# Reading an antibody interface, mutation by mutation

A phenylalanine lies on a strand of the target, a plasmid stabilization protein from Pseudomonadota, amid hydrophobic neighbours and several arginines. The binder facing it is an antibody Fv. Every structure and binding effect here is computed, and none is measured.

Target: MPHLTFAVSAQRDLDRLRRFLLEKNPLAAKRATQAIKMHTSALTTAPEMGRPSDTIAGVRELLVPFGDAGYIVRYGYNERRDEVFILRVWHQKETGY

Starting binder: VH: QVQLVQSGAEVKKPGSSVKVSCKASGGNIEYFVISWVRQAPGQGLEWMGWIVDNHRIKNYAQKFQGRVIITADESSNTAYMELNSLKSEDTAVYYCAKALYDYSEDYIEGLGTELGIWGQGTMVTVSS VL: DIVLTQTPLSLPVSLGDQASISCRSSQSIDDGYRDDELHWYLQKPGQSPKLLIYKTSNRASGVPDRFSGSGSGTDFTLKISRVEAEDLGVYFCSQIDIHERITFGAGTKLELK

The two are predicted to dock like this:
Amino acid sequence: MPHLTFAVSAQRDLDRLRRFLLEKNPLAAKRATQAIKMHTSALTTAPEMGRPSDTIAGVRELLVPFGDAGYIVRYGYNERRDEVFILRVWHQKETGY
Amino acid sequence: QVQLVQSGAEVKKPGSSVKVSCKASGGNIEYFVISWVRQAPGQGLEWMGWIVDNHRIKNYAQKFQGRVIITADESSNTAYMELNSLKSEDTAVYYCAKALYDYSEDYIEGLGTELGIWGQGTMVTVSS
Amino acid sequence: DIVLTQTPLSLPVSLGDQASISCRSSQSIDDGYRDDELHWYLQKPGQSPKLLIYKTSNRASGVPDRFSGSGSGTDFTLKISRVEAEDLGVYFCSQIDIHERITFGAGTKLELK
Repeated sequence: MPHLTFAVSAQRDLDRLRRFLLEKNPLAAKRATQAIKMHTSALTTAPEMGRPSDTIAGVRELLVPFGDAGYIVRYGYNERRDEVFILRVWHQKETGY
Repeated sequence: QVQLVQSGAEVKKPGSSVKVSCKASGGNIEYFVISWVRQAPGQGLEWMGWIVDNHRIKNYAQKFQGRVIITADESSNTAYMELNSLKSEDTAVYYCAKALYDYSEDYIEGLGTELGIWGQGTMVTVSS
Repeated sequence: DIVLTQTPLSLPVSLGDQASISCRSSQSIDDGYRDDELHWYLQKPGQSPKLLIYKTSNRASGVPDRFSGSGSGTDFTLKISRVEAEDLGVYFCSQIDIHERITFGAGTKLELK
């Protein structure tokens, strides 16, 4: 079963996203965190379920539906070590997506 | 202490290709994040792409997508940047640079990179 | 794509002056994390660039404490409290975007009056 690792960058992204939601709706913050956790945990059984990045070779992007939009999880899968590593997490309404 | 030593200057004709090497010492290049940055005469810095060889991750600037190939060879501890279909506006000094943080099997800082160590630069002149 | 706008493009100084260089990012990111991805480089004449400040305010190894960086959101500043001859050259800011691409500002030339 693949090991799931969160890069420092992804941990910072999650903390940012959680703080943003806590200011507006604490229940949404909890539900968003749970949705992201559930979808990233699925990568331990289906590491190739995200679509390959159009720009970054060796990286995939997973859509996490939530409310009217969702979150994008950028991750890689090292087949040789059977390792999933989460690199970035952002909301679809953030720039550059 | 990590050092990056680049191959020597090159003069090329339009339409040809150039391959610049960047040899690392004081560390294992497969764990480095290596970027390539160029600077045309009298102009600023332009990022071309980066590689993390150990994780088989590469990224290219959109401007160079399709013309640039960035690779690394662990056995020679050397990174390479190949630029194809050269034009006169490709005349520049080409730098390799290493991010401050290494990738490892157990630690990943992320893909944001502060370029801590730079090679000496390689002048590539494209003229008829 | 991020555009980094540096001002001024040329900054004439006398030795001993204070100097201040601005870098403004076109991407308004209210997340604190990407603010930490703003870096400063100094390129002296005939040399490779050198990392000066990383993640907004951290001095790279060997950088004197007369250099300081600050900023958040879209606005970032590099300050030199007392300019010395070895500080002359071109200063570049850089930032990484959400697509993991590095962008540089156009540069600010610090030069003697």

HC and LC mark the binder's heavy and light chains, each numbered sequentially rather than by an antibody scheme. Residues without a chain label belong to the target. The starting binder is the first running best.

## Trial 1

Q: Would I regret ordering HC H to Y at position 55, HC E to V at 109 and LC R to G at 34, binding-wise?

A: Probably; predicted binding gets far worse. In the starting binder, HC H55 rests on F85, LC R34 lies near the similarly charged R88, and HC E109 pairs with R12 while its backbone hydrogen-bonds to S9. Valine cannot keep that salt bridge, but the variant has no reliable pose to reveal which mutation matters.

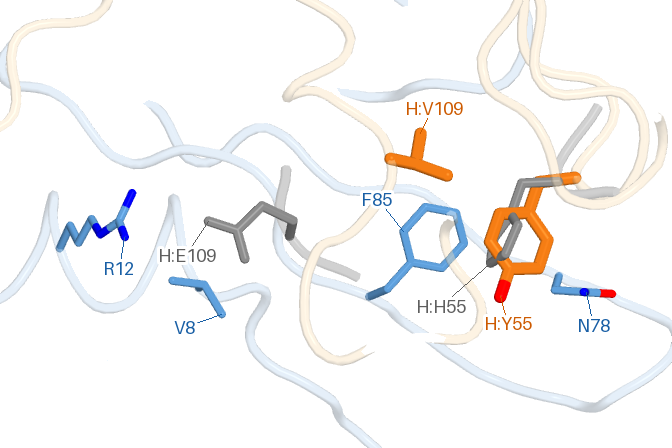
HC E109V and H55Y on the earlier pose near V8, R12, N78 and F85, with old side chains gray, new ones orange and target residues blue. These views use one predicted model apiece and draw its polar contacts as dashes; the text goes by what most predictions agree on, which may be fewer bonds.

## Trial 2

Q: How would you describe the impact of HC R to V at position 56 and HC N to F at 59?

A: Strongly negative for predicted binding. HC R56 only grazes A57 and G58, while HC N59 packs against I56. Phenylalanine might crowd this target loop, though the variant's placement is too uncertain to tell.

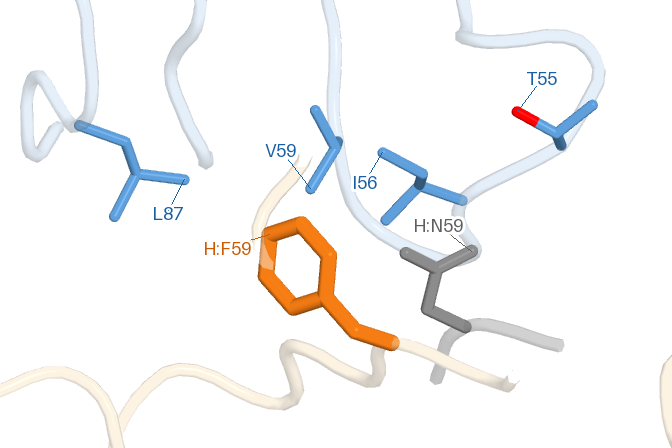
HC N59F with T55, I56, V59 and L87.

## Trial 3

Q: Is the variant with HC I to L at position 57 and LC Y to N at 33 predicted to improve on the running best?

A: No, it is a step backward. HC I57 sits against V59 and F85, and LC Y33 against R88. Leucine stays hydrophobic, whereas asparagine gives up a broad ring. Without a trustworthy pose, neither can be singled out.

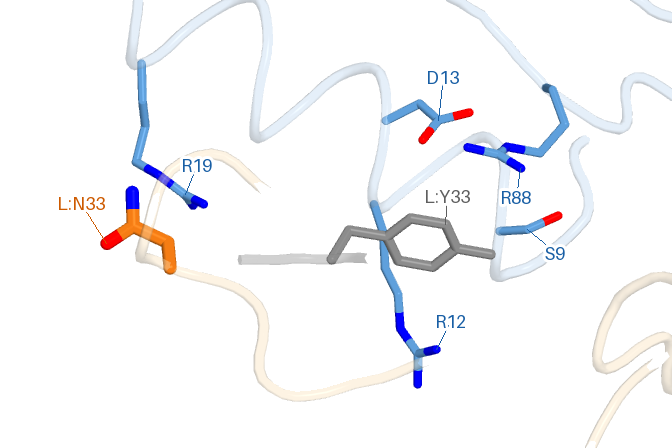
LC Y33N on the earlier pose, near R12, D13 and R88.

## Trial 4

Q: True or false: HC I to E at position 108 with LC E to G at 100 changes binding very little.

A: False; predicted binding deteriorates sharply, and no dependable pose emerges. HC I108 packs on A7 and F85, a greasy patch that probably suits a charge poorly. LC E100 touches I56 and forms salt bridges with R74 and R88, which glycine cannot do. Either loss could matter.

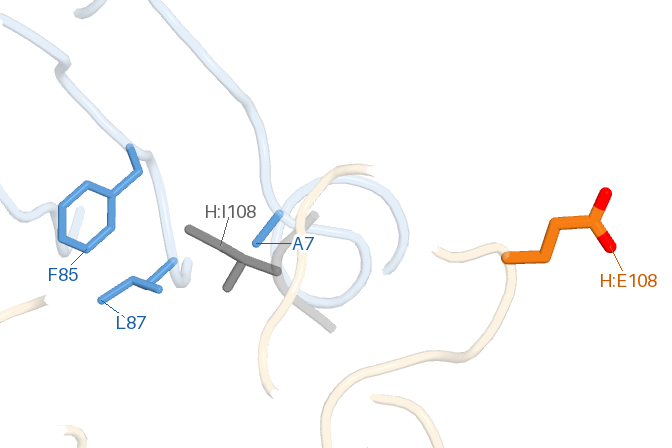
HC I108E on the earlier pose, beside A7, F85 and L87.

## Trial 5

Q: Do HC R to D at position 56 and LC R to L at 101 push affinity up or down?

A: Far down, in the prediction. HC R56 merely brushes A57 and G58, and LC R101 brushes T55. Such light contacts do not explain the drop, and the variant cannot be placed with confidence.

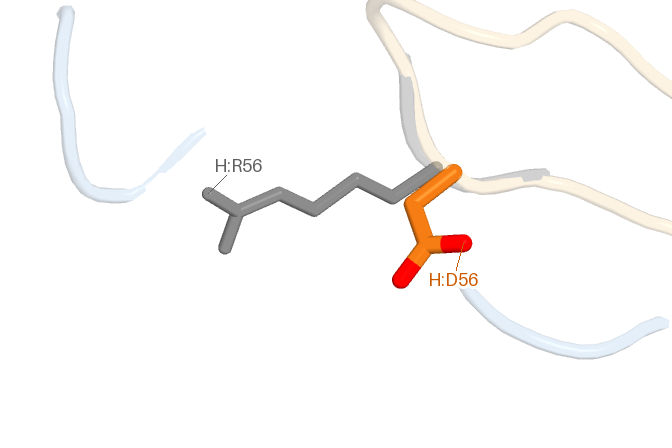
HC R56D on the earlier pose, with no target residue close enough to draw.

## Trial 6

Q: Can HC K to Q at position 58 with HC I to G at 108 be regarded as beneficial for engaging the target?

A: No, the pair is predicted to be highly detrimental, leaving the pose unresolved. HC K58 hydrogen-bonds to A57 through its backbone, as glutamine also could. Glycine is the likelier culprit: it removes the side chain covering A7 and F85 and may loosen the backbone that bonds to V8.

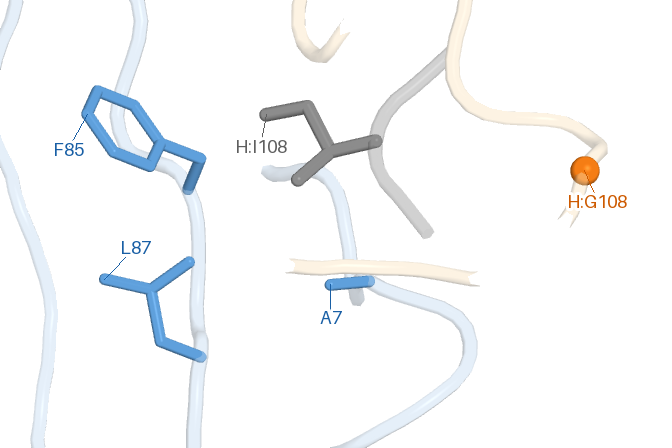
HC I108G on the earlier pose, beside A7, F85 and L87.

## Trial 7

Q: Would I regret ordering LC Y to Q at position 33 with LC E to L at 100?

A: Probably; modelled binding is much worse, with no settled pose. The ring of LC Y33 that lies on R88 is gone, and leucine cannot replace the salt bridges from LC E100 to R74 and R88. Together with trial 4, this suggests that the acid matters, though it is never changed alone.

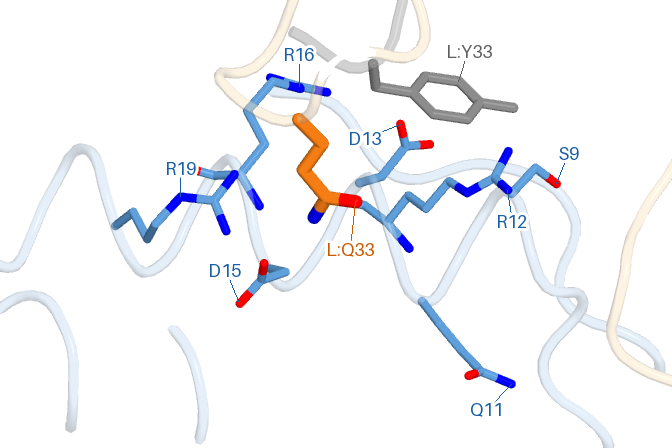
LC Y33Q on the earlier pose, near R12, D13 and R16.

## Trial 8

Q: How would you describe the impact of LC Q to I at position 27 and LC Y to P at 33?

A: Positive for predicted binding, and this becomes the running best. LC position 27 makes no steady contact before or after. LC P33 gives up the tyrosine's packing on R88 and just grazes R16, so the ring is evidently dispensable. Proline may steady the loop as asparagine and glutamine would not, but the contacts do not explain the gain.

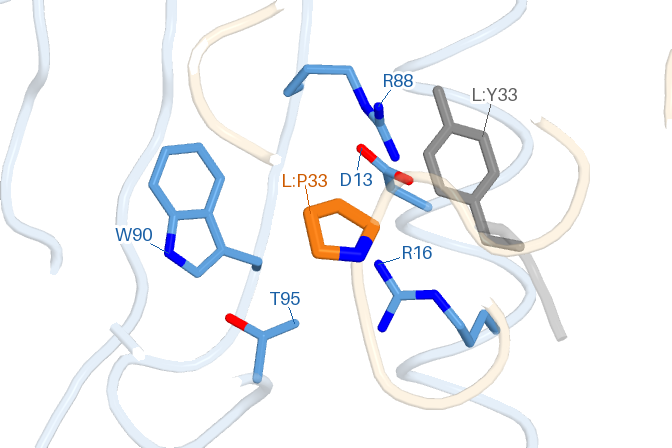
LC Y33P near R16, R88 and W90, with the old binder laid onto the new pose.

## Trial 9

Q: Are HC G to E at position 112, LC I to L at 29 and LC D to E at 35 predicted to improve on the running best?

A: No, they are a step backward. None of the original residues holds a steady contact. HC E112 gains a salt bridge with R12, while both LC positions stay disengaged. An attractive new contact does not guarantee a better design, and the cost here is unexplained.

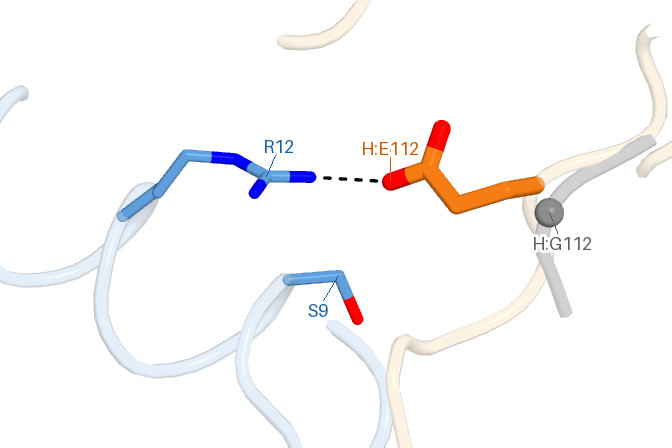
HC G112E with S9 and R12.

## Trial 10

Q: True or false: HC H to Y at position 55, HC I to L at 57 and HC Y to F at 103 together change binding very little.

A: False; predicted binding improves, giving a new running best. HC Y55 keeps the histidine's contact with F85, adds packing on N78 and E83, and hydrogen-bonds to E83. HC L57 retains G58 and F85 but releases V59. HC F103 packs on F85 and L87, where tyrosine only skimmed L87. Elsewhere, HC W50 gains I56 and HC I108 loses F85.

Fuller coverage of this hydrophobic strand plausibly helps, though the credit is shared. The mutations at HC 55 and 57 also appear in trials 1 and 3, so a losing combination need not condemn each member.

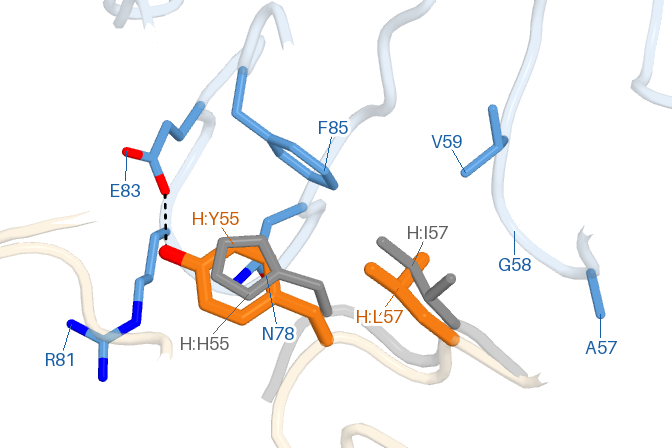
HC I57L and H55Y with G58, V59, N78, E83 and F85.

## Trial 11

Q: Do HC E to S at position 30 and HC Y to G at 101 push affinity up or down?

A: Up, as modelled, and both are carried forward. Neither position touches the target steadily before or after, so the effect is probably indirect. HC I108 regains F85, HC Y55 shifts its packing from E83 to R81, and HC E105 trades its salt bridge with R81 for a backbone hydrogen bond.

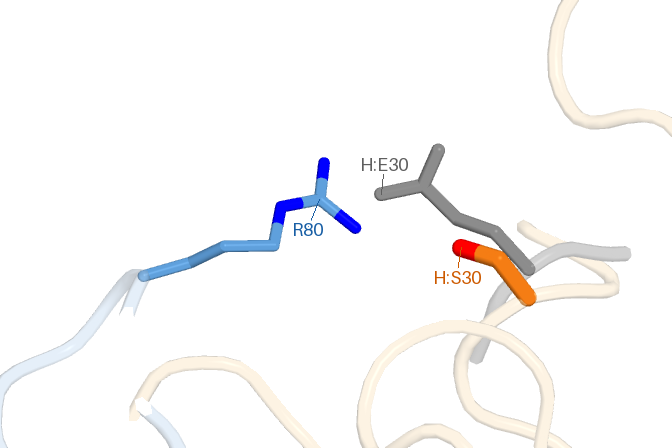
HC E30S with R80.

## Trial 12

Q: Can HC V to L at position 33 with LC D to E at 35 be regarded as beneficial?

A: No, it is detrimental to predicted binding. Neither original residue has a steady contact, and of the replacements only LC E35 reaches the target, grazing R16. HC L111 gains packing on L87, and HC R56 moves off the like-charged R80. However, HC Y55 loses its packing and hydrogen bond with R81, which may outweigh both.

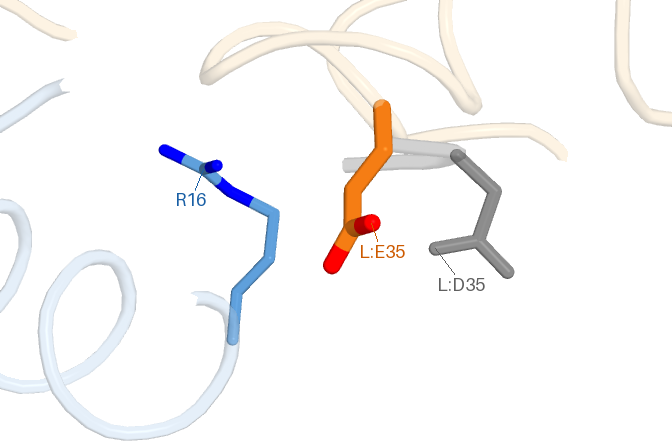
LC D35E with R16.

## Trial 13

Q: Would I regret ordering LC I to Q at position 27 with LC H to N at 99?

A: Not really; predicted binding is about the same, and the running best stays. LC N99 packs on T55 as histidine does and adds a hydrogen bond to it. LC position 27 remains out of contact. Restoring its glutamine at no evident cost hints that proline drives the gain in trial 8.

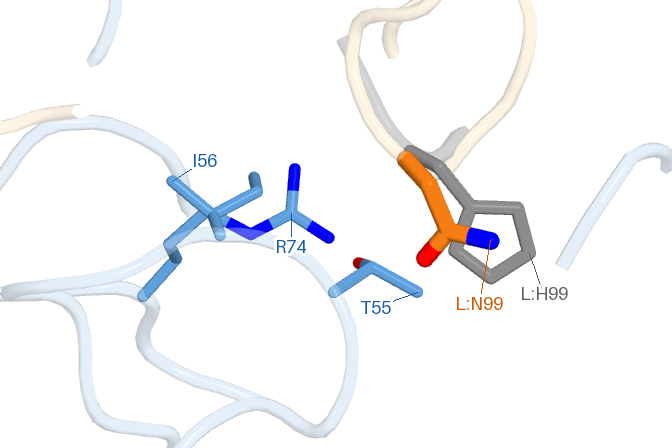
LC H99N with T55, I56 and R74.

## Trial 14

Q: How would you describe the impact of HC G to E at position 112, LC E to R at 37 and LC H to N at 99?

A: Negligible for predicted binding, so none is kept. HC E112 again reaches R12, and LC N99 adds hydrogen bonds to T55 and R74 while still packing on T55. LC position 37, previously out of contact, now brings a positive charge near R88. Gains and repulsion may cancel, or each may count for little.

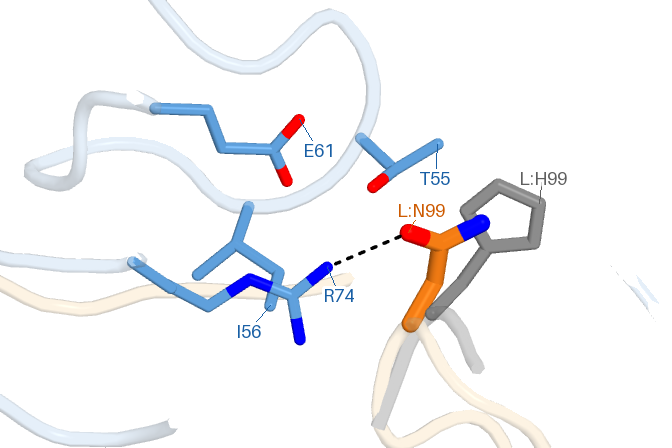
LC H99N with T55, I56, E61 and R74.

## Trial 15

Q: Are HC I to V at position 108 and LC R to G at 101 predicted to improve on the running best?

A: No, they are a large step backward, with no credible pose. Valine is shorter than HC I108 and may cover A7 and F85 less well. Glycine removes the side chain of LC R101, which now packs on T55. Both positions also feature in earlier steep losses, so the blame stays open.

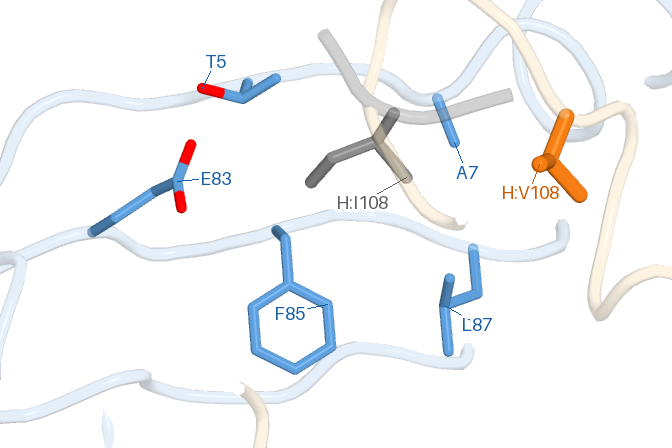
HC I108V on the earlier pose, beside A7, F85 and L87.

## Trial 16

Q: True or false: HC G to L at position 110 with LC R to K at 34 changes binding very little.

A: False; predicted binding deteriorates greatly. LC K34 keeps a positive charge near R88. HC G110 skims A7 and S9, and leucine instead skims S9 and L87. Neighbouring HC E109 loses its backbone hydrogen bond with S9, suggesting that the loop needs glycine's small size or flexibility. HC E74 pairing with R80, LC P33 packing on R16 and HC R56 leaving R80 do not compensate.

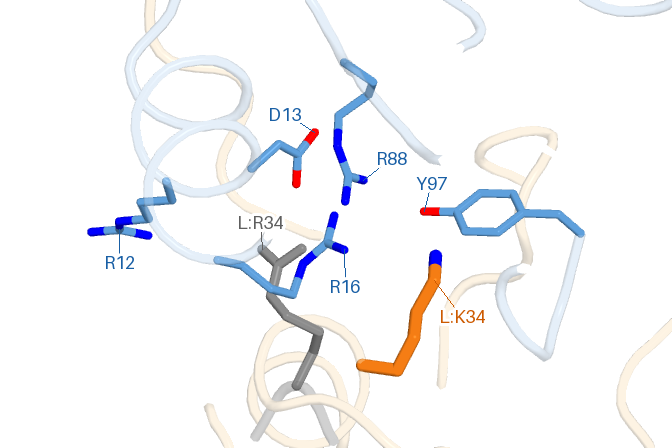
LC R34K with R12, R16, R88 and Y97.

## What this target wants

The best design comes from trial 11 and carries the mutations of trials 8, 10 and 11. It has a confidently modelled interface and is predicted to bind far better than the start.

Final binder: VH: QVQLVQSGAEVKKPGSSVKVSCKASGGNISYFVISWVRQAPGQGLEWMGWIVDNYRLKNYAQKFQGRVIITADESSNTAYMELNSLKSEDTAVYYCAKALGDFSEDYIEGLGTELGIWGQGTMVTVSS VL: DIVLTQTPLSLPVSLGDQASISCRSSISIDDGPRDDELHWYLQKPGQSPKLLIYKTSNRASGVPDRFSGSGSGTDFTLKISRVEAEDLGVYFCSQIDIHERITFGAGTKLELK

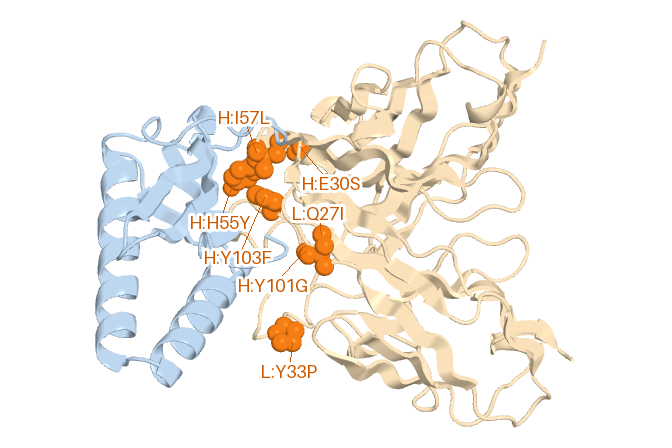
The final complex, with the target pale blue, the binder pale orange and side chains that differ from the start as orange spheres.

The predictions favor hydrophobic coverage of A7, F85 and L87, supplied by HC I108, L57 and F103. HC Y55 adds a ring on F85 and hydrogen bonds to R81 and E83. Backbone bonds from HC K58 to A57, HC I108 to V8 and HC E109 to S9 appear worth preserving, as does glycine at HC 110.

On the light chain, the predictions favor an acid at LC 100 facing R74, hydrophobic LC I98 against W90 and Y97, LC R101 against T55, and proline at LC 33.

They discourage shrinking or charging HC I108, removing the acid at LC 100, and replacing the arginines at HC 56 or LC 101, although all these mutations are tested only in combination. Variants adding a salt bridge to R12 or hydrogen bonds to T55 bring no predicted gain, so such contacts should not be pursued for their own sake.